Q: What is the target, and where does the binder sit on it?

A: The target is the copper homeostasis protein CutF from Campylobacter sputorum. The site spans several strands and their adjoining loops, with aromatic side chains set among charged ones. All structures here are computed, so every effect on binding is a prediction rather than a measurement.

Q: The binder is a nanobody, numbered sequentially rather than by an antibody scheme.

The target sequence is: MNIKNFMFAAICSAMLFGCSLSSQNVEKSAGQIYGSYTATLPCASCSGIEQNLTLKNDNTYVLQSNYLGEKDGKFTDKGTYSIENDIITTTNEFKEKNYYKIDGQNLRMLDSDKKLTTGPLEKFYIFKPYRK

The starting nanobody is: QLQLVESGGGLVQAGGSLRLSCTASGSVIMFGWFRQGPGKEREFVASIRGDGGKTYYADSVKGRFTISRDNAKNTLYLQMNSLKSEDTAVYYCAAKPFSSSEYGEIHWGKGTRVTVSS

Folding the sequences together gives this model.
């Protein structure tokens, strides 16, 4: 059965105990999540951490960070991501994991227990689509 | 260029302990240990982030190994307890410095050998 290009999820599922080697990776939230998202996180030892998270369509990501006020404050993480239950999990080269909940067009960064930040700092953990 | 120098490897009996050190020539935010056993691929052991101290461990070493760092000395440590023969490997210090490099390449030390005998 040949369906046009974007019936691949069904083919992967159908092929798939081998091909969709992780069933988590075939279930995405509504809408396309690929692209760049930006936020400026609180920083205890600097003016803030400006971040640009890019989710690519090959399950890889790049996270660029700039520790504001630092002379050489730039840092780049990259690796893979997966999505389960509207939570994006990124894993870098040093096996550090970060979590982001899909929230409409935004991503909300979660803590290591996958909990949302609430209270006065909540707004700083909302990653908004960067640019069109 | 960031330089990483490991020390503390050696021969130890099974059940014993060793402490590895790695000194960086400059500040880094992500530090880790990897190892390569004979005829095996390099594998992750542990990592630590400097801006919060969050640590990550391979399942095979959880509860036996402890990673830590001393930021004033730019030094990474690996305390290895309850050593087993399968821990025999060359242990590599690895780091990603702050830089203008968009690719953020990992810098590697030359390694320090750990041999666990029974």
């Amino acid at each position: 059965m040949n369906i046009k290009n974007f019936m691949f999820a069904a083919i992967c599922s159908a092929m798939l105990f081998g091909c969709s080697l992780s069933s988590q990776n075939v279930e995405k939230s509504a809408g396309q999540i690929y692209g760049s998202y930006t936020a400026t996180l609180p920083c205890a030892s600097c003016s803030g951490i400006e971040q640009n998270l890019t989710l690519k369509n090959d399950n890889t990501y790049v996270l660029q960070s700039n520790y504001l006020g630092e002379k050489d404050g730039k840092f780049t993480d990259k690796g893979t991501y997966s999505i389960e239950n509207d939570i994006i999990t990124t894993t870098n080269e040093f096996k550090e994991k970060n979590y982001y909940k899909i929230d409409g067009q935004n991503l909300r960064m979660l803590d290591s227990d996958k909990k949302l930040t609430t209270g006065p700092l909540e707004k700083f953990y909302i990653f908004k689509p960067y640019r069109k | 260029q960031l330089q990483l120098v490991e020390s503390g490897g050696g021969l130890v009996q099974a059940g014993g302990s060793l402490r590895l050190s790695c000194t960086a020539s400059g500040s880094v935010i992500m530090f880790g240990w990897f190892r390569q056993g004979p005829g095996k691929e390099r594998e992750f052991v542990a990592s630590i982030r400097g801006d919060g101290g969050k640590t990550y461990y391979a399942d095979s070493v959880k509860g036996r190994f402890t990673i830590s760092r001393d930021n004033a000395k730019n030094t990474l440590y690996l305390q290895m307890n309850s050593l087993k023969s399968e821990d025999t490997a060359v242990y590599y210090c690895a780091a990603k410095p702050f830089s203008s490099s968009e690719y953020g390449e990992i810098h590697w030390g030359k390694g320090t050998r750990v041999t666990v005998s029974s």

How do they meet?

A: Target F94 is surrounded by binder M30, F34, F44, S47, A94, K96 and I106. Binder R49 and K96 form salt bridges with target E96 and E93, respectively. In the binder's CDR3 loop, F98 lies against target Y67 and the stretch from D72 to F75. Each candidate is compared with its parent, the best design so far.

Q: What does the replacement S47W do, at the edge of CDR2?

A: It is predicted to weaken binding greatly. In the parent, S47 rests against target F94 and hydrogen bonds to its backbone. With tryptophan, the nanobody cannot be placed reliably on the target. The likely reason is that a bulky ring does not fit where the small hydroxyl sits.

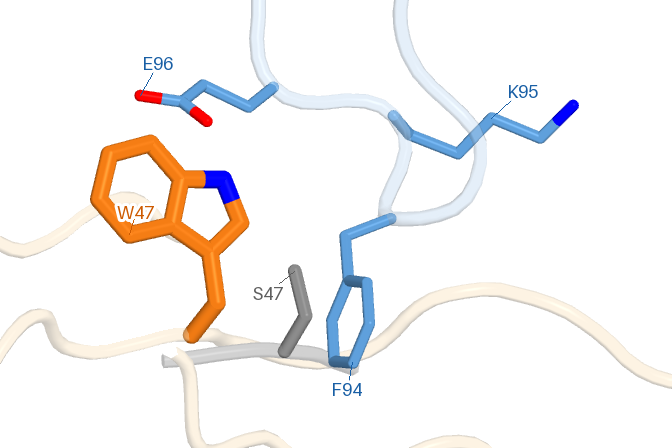
Binder S47W is shown with the old side chain in gray, the new one in orange, and target F94, K95 and E96 in blue. Dashes in these pictures mark polar contacts in a single prediction; some don't hold up in repeat predictions, and the text doesn't count them.

Q: How about E102V in CDR3?

A: That replacement is predicted to be neutral, so the parent stays. Binder E102 only grazes target Q64 and T76, and valine makes no consistent contact. Binder S99 and S100 gain backbone hydrogen bonds to target G73 and D72, respectively, without an evident net benefit.

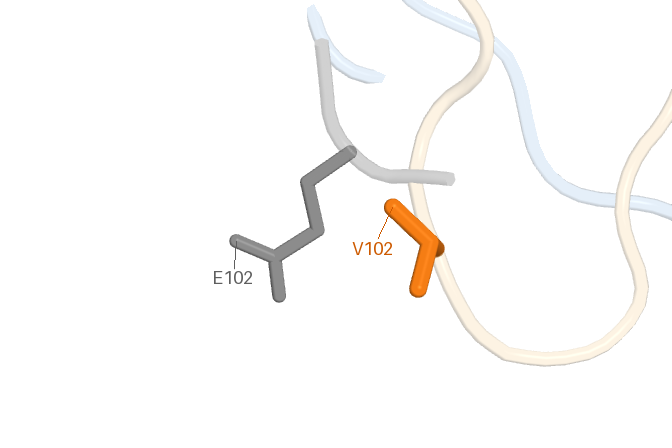
Binder E102V is shown with the parent laid onto the new pose and no target residue near enough to draw.

Q: And R49D in CDR2?

A: Predicted affinity is lower. Binder R49 hydrogen bonds to target Y67 and lies against E96 in a salt bridge. Aspartate keeps none of this, and binder F98 also loses its packing on target F75. A short, negative side chain seems poorly suited to facing a glutamate.

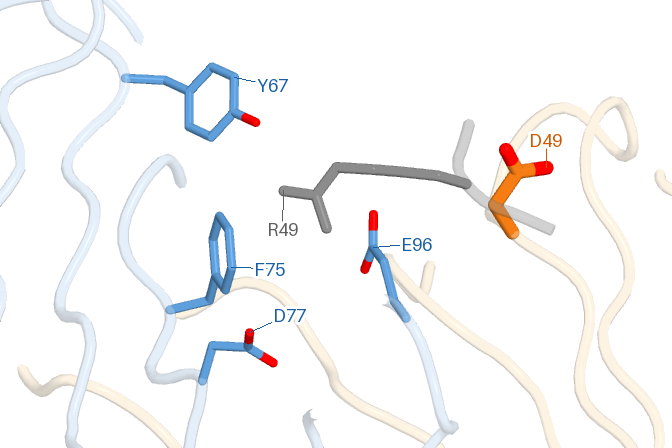
Binder R49D is shown with target Y67, F75, D77 and E96.

Q: What if I29T, R49K and I106Y come together?

A: This candidate is far less likely to bind, by the model, and has no dependable pose. In the parent, I29 touches target F75, I106 touches E93 and F94, and R49 engages Y67 and E96. Altering size and polarity across those contacts may spoil the fit, but no single replacement can be blamed.

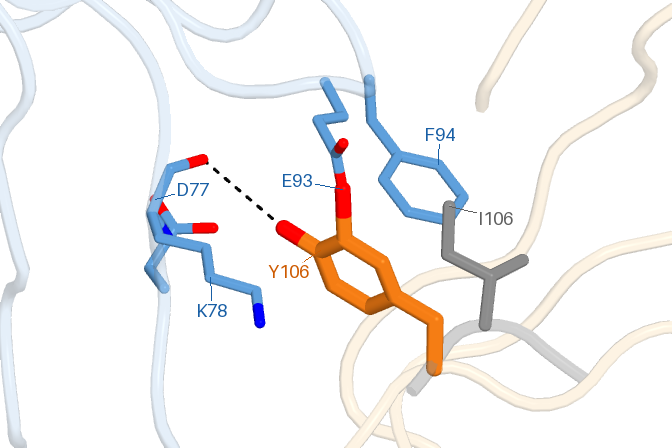
Binder I106Y is shown with target D77, K78, E93 and F94.

Q: How does S99I fare in CDR3?

A: Predicted affinity decreases. The backbone of binder S99 hydrogen bonds to that of target K74, whereas isoleucine merely brushes D72. Binder F98 also loses contact with target Y67. The branched side chain may shift the loop out of its backbone pairing.

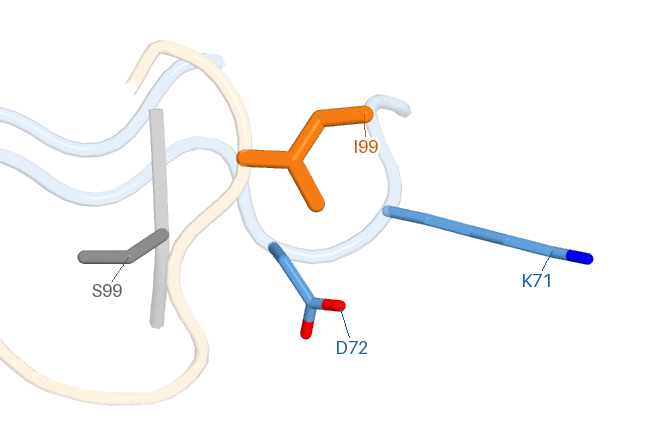
Binder S99I is shown near target K71 and D72, with the parent laid onto the new pose.

Q: What about D51E in CDR2?

A: It is predicted to strengthen binding, and this candidate becomes the parent. Both aspartate and glutamate hydrogen bond to target Y67, but binder R49 now gains a salt bridge with target D77. The extra methylene may preserve the tyrosine contact while letting the nearby arginine settle between acidic partners.

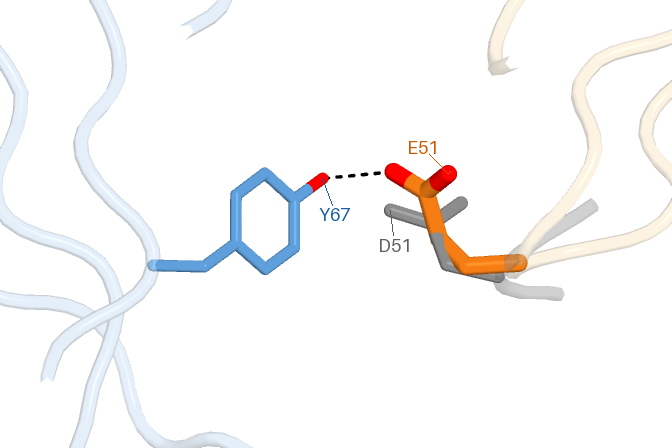
Binder D51E is shown with target Y67.

Q: What does P97Y do in CDR3?

A: The replacement is predicted to be deleterious. Proline has only marginal contact with target F75, and tyrosine does little more with K74 and F75. Elsewhere, binder R49 loses its bridge to target D77, Y56 its hydrogen bond to the target K97 backbone, and K96 its packing on target F75. The large ring may disturb how the nanobody sits.

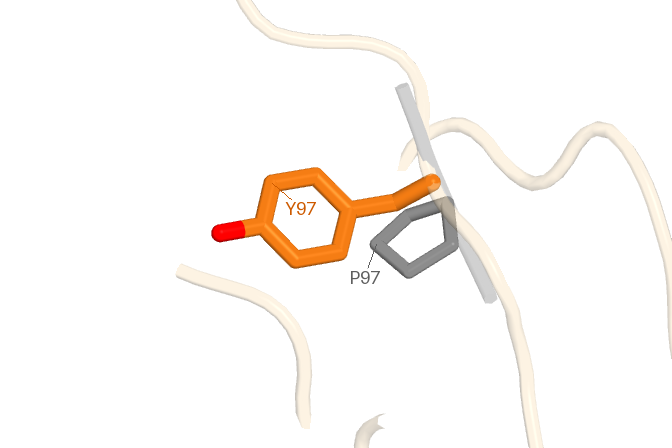
Binder P97Y is shown with no target residue near enough to draw.

Q: And F31W, near the end of CDR1?

A: This candidate is less likely to bind, by the model. Either ring scarcely reaches target F94, while binder I29 gains packing on target Y67 and binder S100 on target D72. These contacts do not explain the decline.

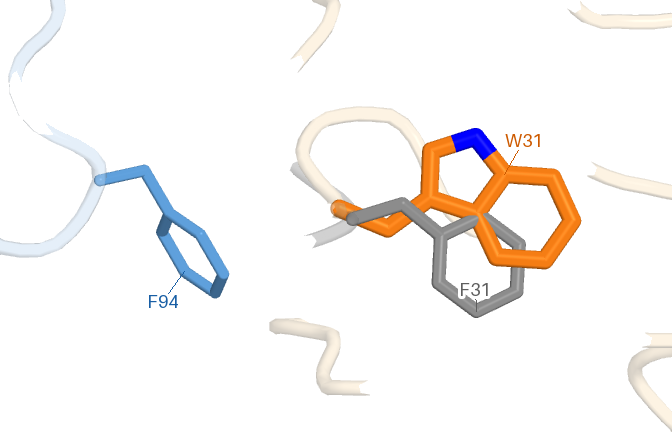
Binder F31W is shown with target F94.

Q: What happens with F98R, E102Y and Y103D, all in CDR3?

A: Predicted affinity increases, and all three carry forward in the new parent. Binder R98 keeps phenylalanine's packing on target Y67 and G73, gives up D72, K74 and F75, and adds a salt bridge with E70. Binder Y102 retains a backbone hydrogen bond to target T76 while adding packing against Q64 and K74. Position 103 stays at the fringe, near target T76 and K78. The charge pair and the new ring are both plausible contributors, but their effects are not separated.

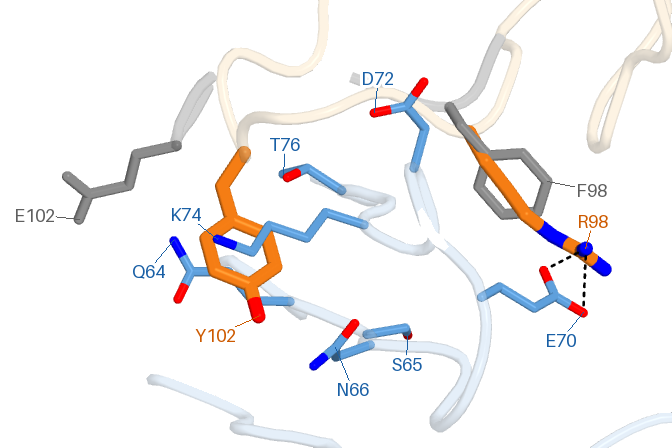
Binder F98R and E102Y are shown with target Q64, S65, N66, E70, D72, K74 and T76.

Q: How does a candidate with I29F, S47I and R98H compare?

A: Its predicted affinity is much lower. Binder F29 adds target Y67 to the existing F75 contact. However, I47 packs against target F94 and E96 without serine's hydrogen bond, and H98 touches target D72 in place of Y67, G73 and E70. Binder M30 and K96 also lose packing on target E96 and F75, respectively. Losing the hydroxyl at 47 may matter, which would fit S47W, though the combination leaves the cause open.

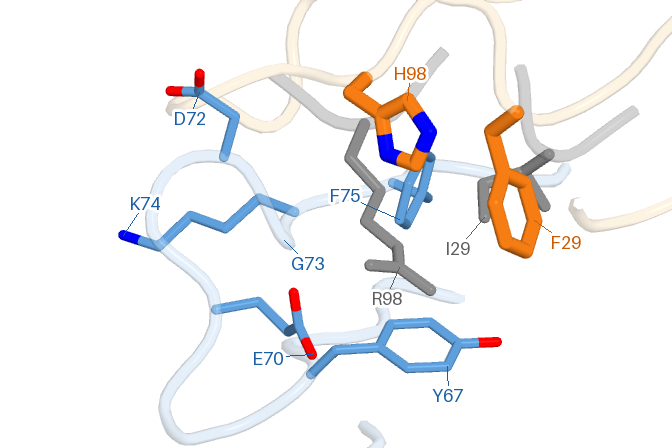
Binder R98H and I29F are shown with target Y67, E70 and D72 through F75.

Q: What about M30N, P97V and G104Y?

A: Predicted affinity is about the same, and the parent is kept. Binder N30 trades packing on target F94 and E96 for a hydrogen bond to E96, and V97 has no lasting contact. Unlike glycine, Y104 lies against target T76, K78 and E93, and hydrogen bonds to E93. Binder K96 switches its salt bridge from target E93 to D77 and leaves F75, while binder R98 leaves target Y67 for D72 and the K74 backbone. Gains and losses appear to cancel.

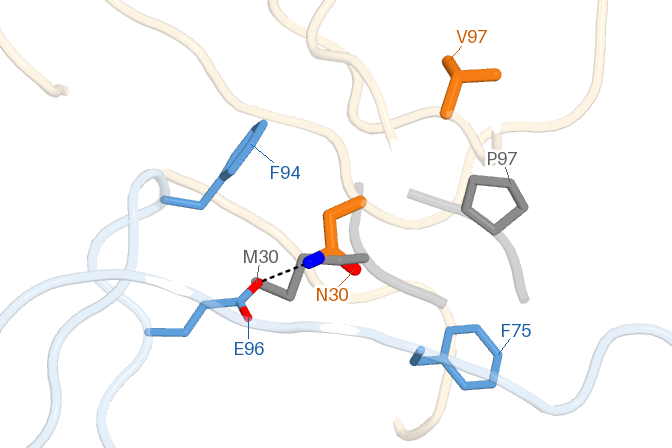
Binder M30N and P97V are shown with target F75, F94 and E96.

Q: What does S100D do in CDR3?

A: It is predicted to be neutral and is not carried forward. Binder S100 only skims target D72 and K74. Aspartate puts a negative charge close to D72, which could repel it, but water may screen the charges at this lightly engaged position.

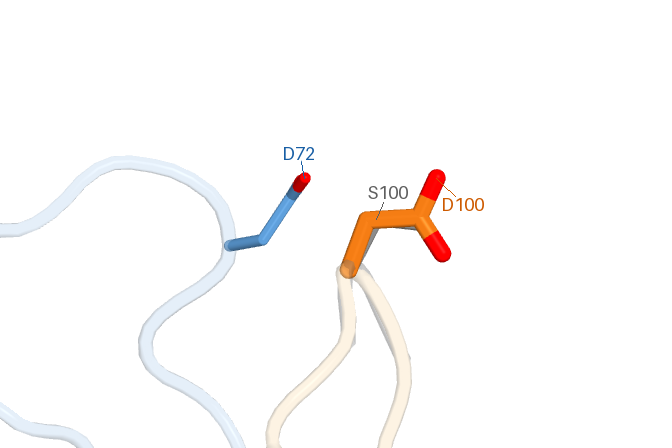
Binder S100D is shown with target D72.

Q: And R98L?

A: This candidate is more likely to bind, by the model, and becomes the parent. Leucine gives up the salt bridge with target E70 but packs against that residue, keeps Y67 and G73, and adds F75. Binder S100 also gains packing on target D72. A snug nonpolar fit seems to be worth more here than a charge pair, which must compete with water.

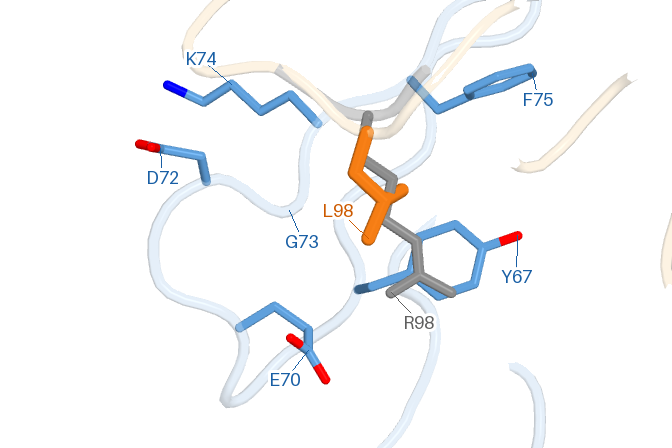
Binder R98L is shown with target Y67, E70 and D72 through F75.

Q: How do F31L, R49H and L98D fare together?

A: They are predicted to weaken binding sharply. Position 31 still hardly meets target F94. Binder H49 loses the salt bridges to target D77 and E96, while D98 keeps packing only on target G73 and brings a like charge near E70. Binder S100 loses target D72, and new contacts from binder I29, K96 and S99 do not compensate. The changes at 49 and 98 look chemically costly, though neither is isolated here.

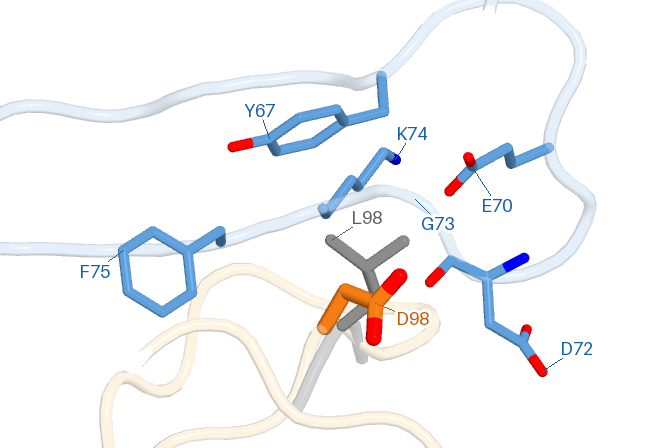
Binder L98D is shown with target Y67, E70 and D72 through F75.

Q: What about A95F, at the base of CDR3?

A: Predicted affinity is lower. Alanine and phenylalanine alike make only glancing contact with target F94, and binder Y56 loses its packing on target K97. The added bulk may shift the loop's base, but the local contacts offer little explanation.

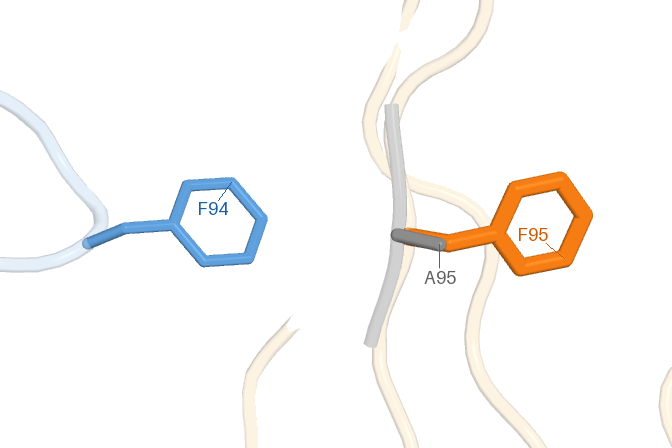
Binder A95F is shown with target F94.

Q: And K96N, S100K and D103Y together?

A: The combination is predicted to be strongly deleterious, with no trustworthy pose. In the parent, K96 lies against target F75 and F94, hydrogen bonds to the T76 backbone and pairs with E93. Binder S100 touches target D72, and D103 is peripheral. Asparagine lacks lysine's reach and charge, making K96N a reasonable suspect, although the other replacements may contribute.

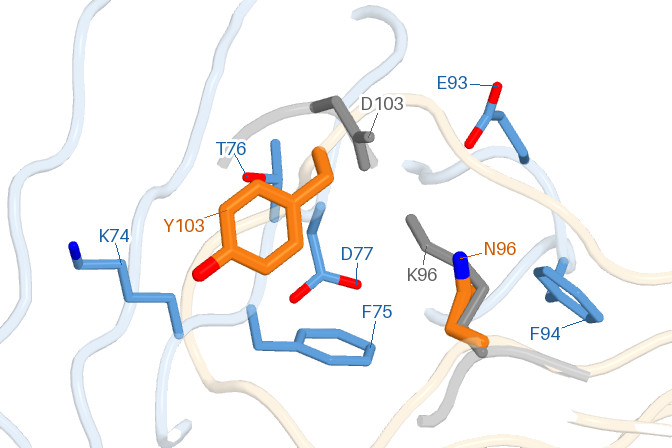
Binder D103Y and K96N are shown on the parent's pose, with target K74 through D77, E93 and F94.

Q: Which design is best overall?

A: It is the R98L candidate, which differs from the start by D51E, F98L, E102Y and Y103D. Its predicted affinity is far higher than the starting design's, and its interface is modelled with confidence.

Its sequence is: QLQLVESGGGLVQAGGSLRLSCTASGSVIMFGWFRQGPGKEREFVASIRGEGGKTYYADSVKGRFTISRDNAKNTLYLQMNSLKSEDTAVYYCAAKPLSSSYDGEIHWGKGTRVTVSS

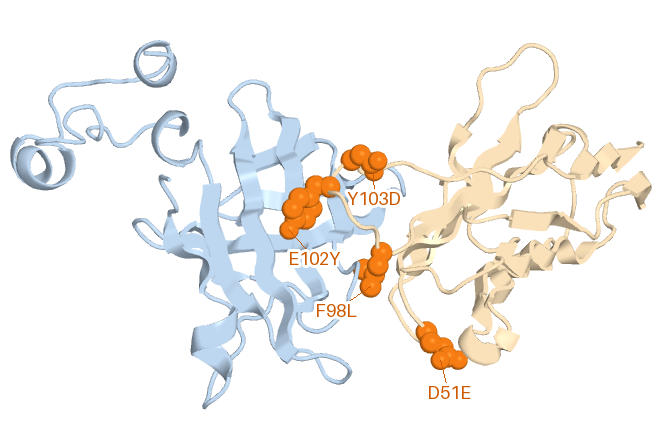
The final complex is shown with the target in pale blue, the binder in pale orange, and side chains that differ from the start as orange spheres.

Q: What does this target want from a binder?

A: The predictions favor a largely hydrophobic enclosure for target F94, built from binder M30, F34, F44, A94 and I106, with a small hydrogen-bonding serine at 47. They favor long, positive side chains at binder 49 and 96, facing target D77, E96 and E93, and glutamate over aspartate at 51, beside target Y67.

At binder 98, leucine is preferred to arginine against target Y67 and F75, while serine at 99 supports backbone pairing with target D72 and K74. Binder Y56 and Y102 extend the modelled packing, though neither is tested alone. The predictions argue against acidic residues at 49 and probably 98, isoleucine at 99, and larger aromatic side chains at 31, 47, 95 or 97.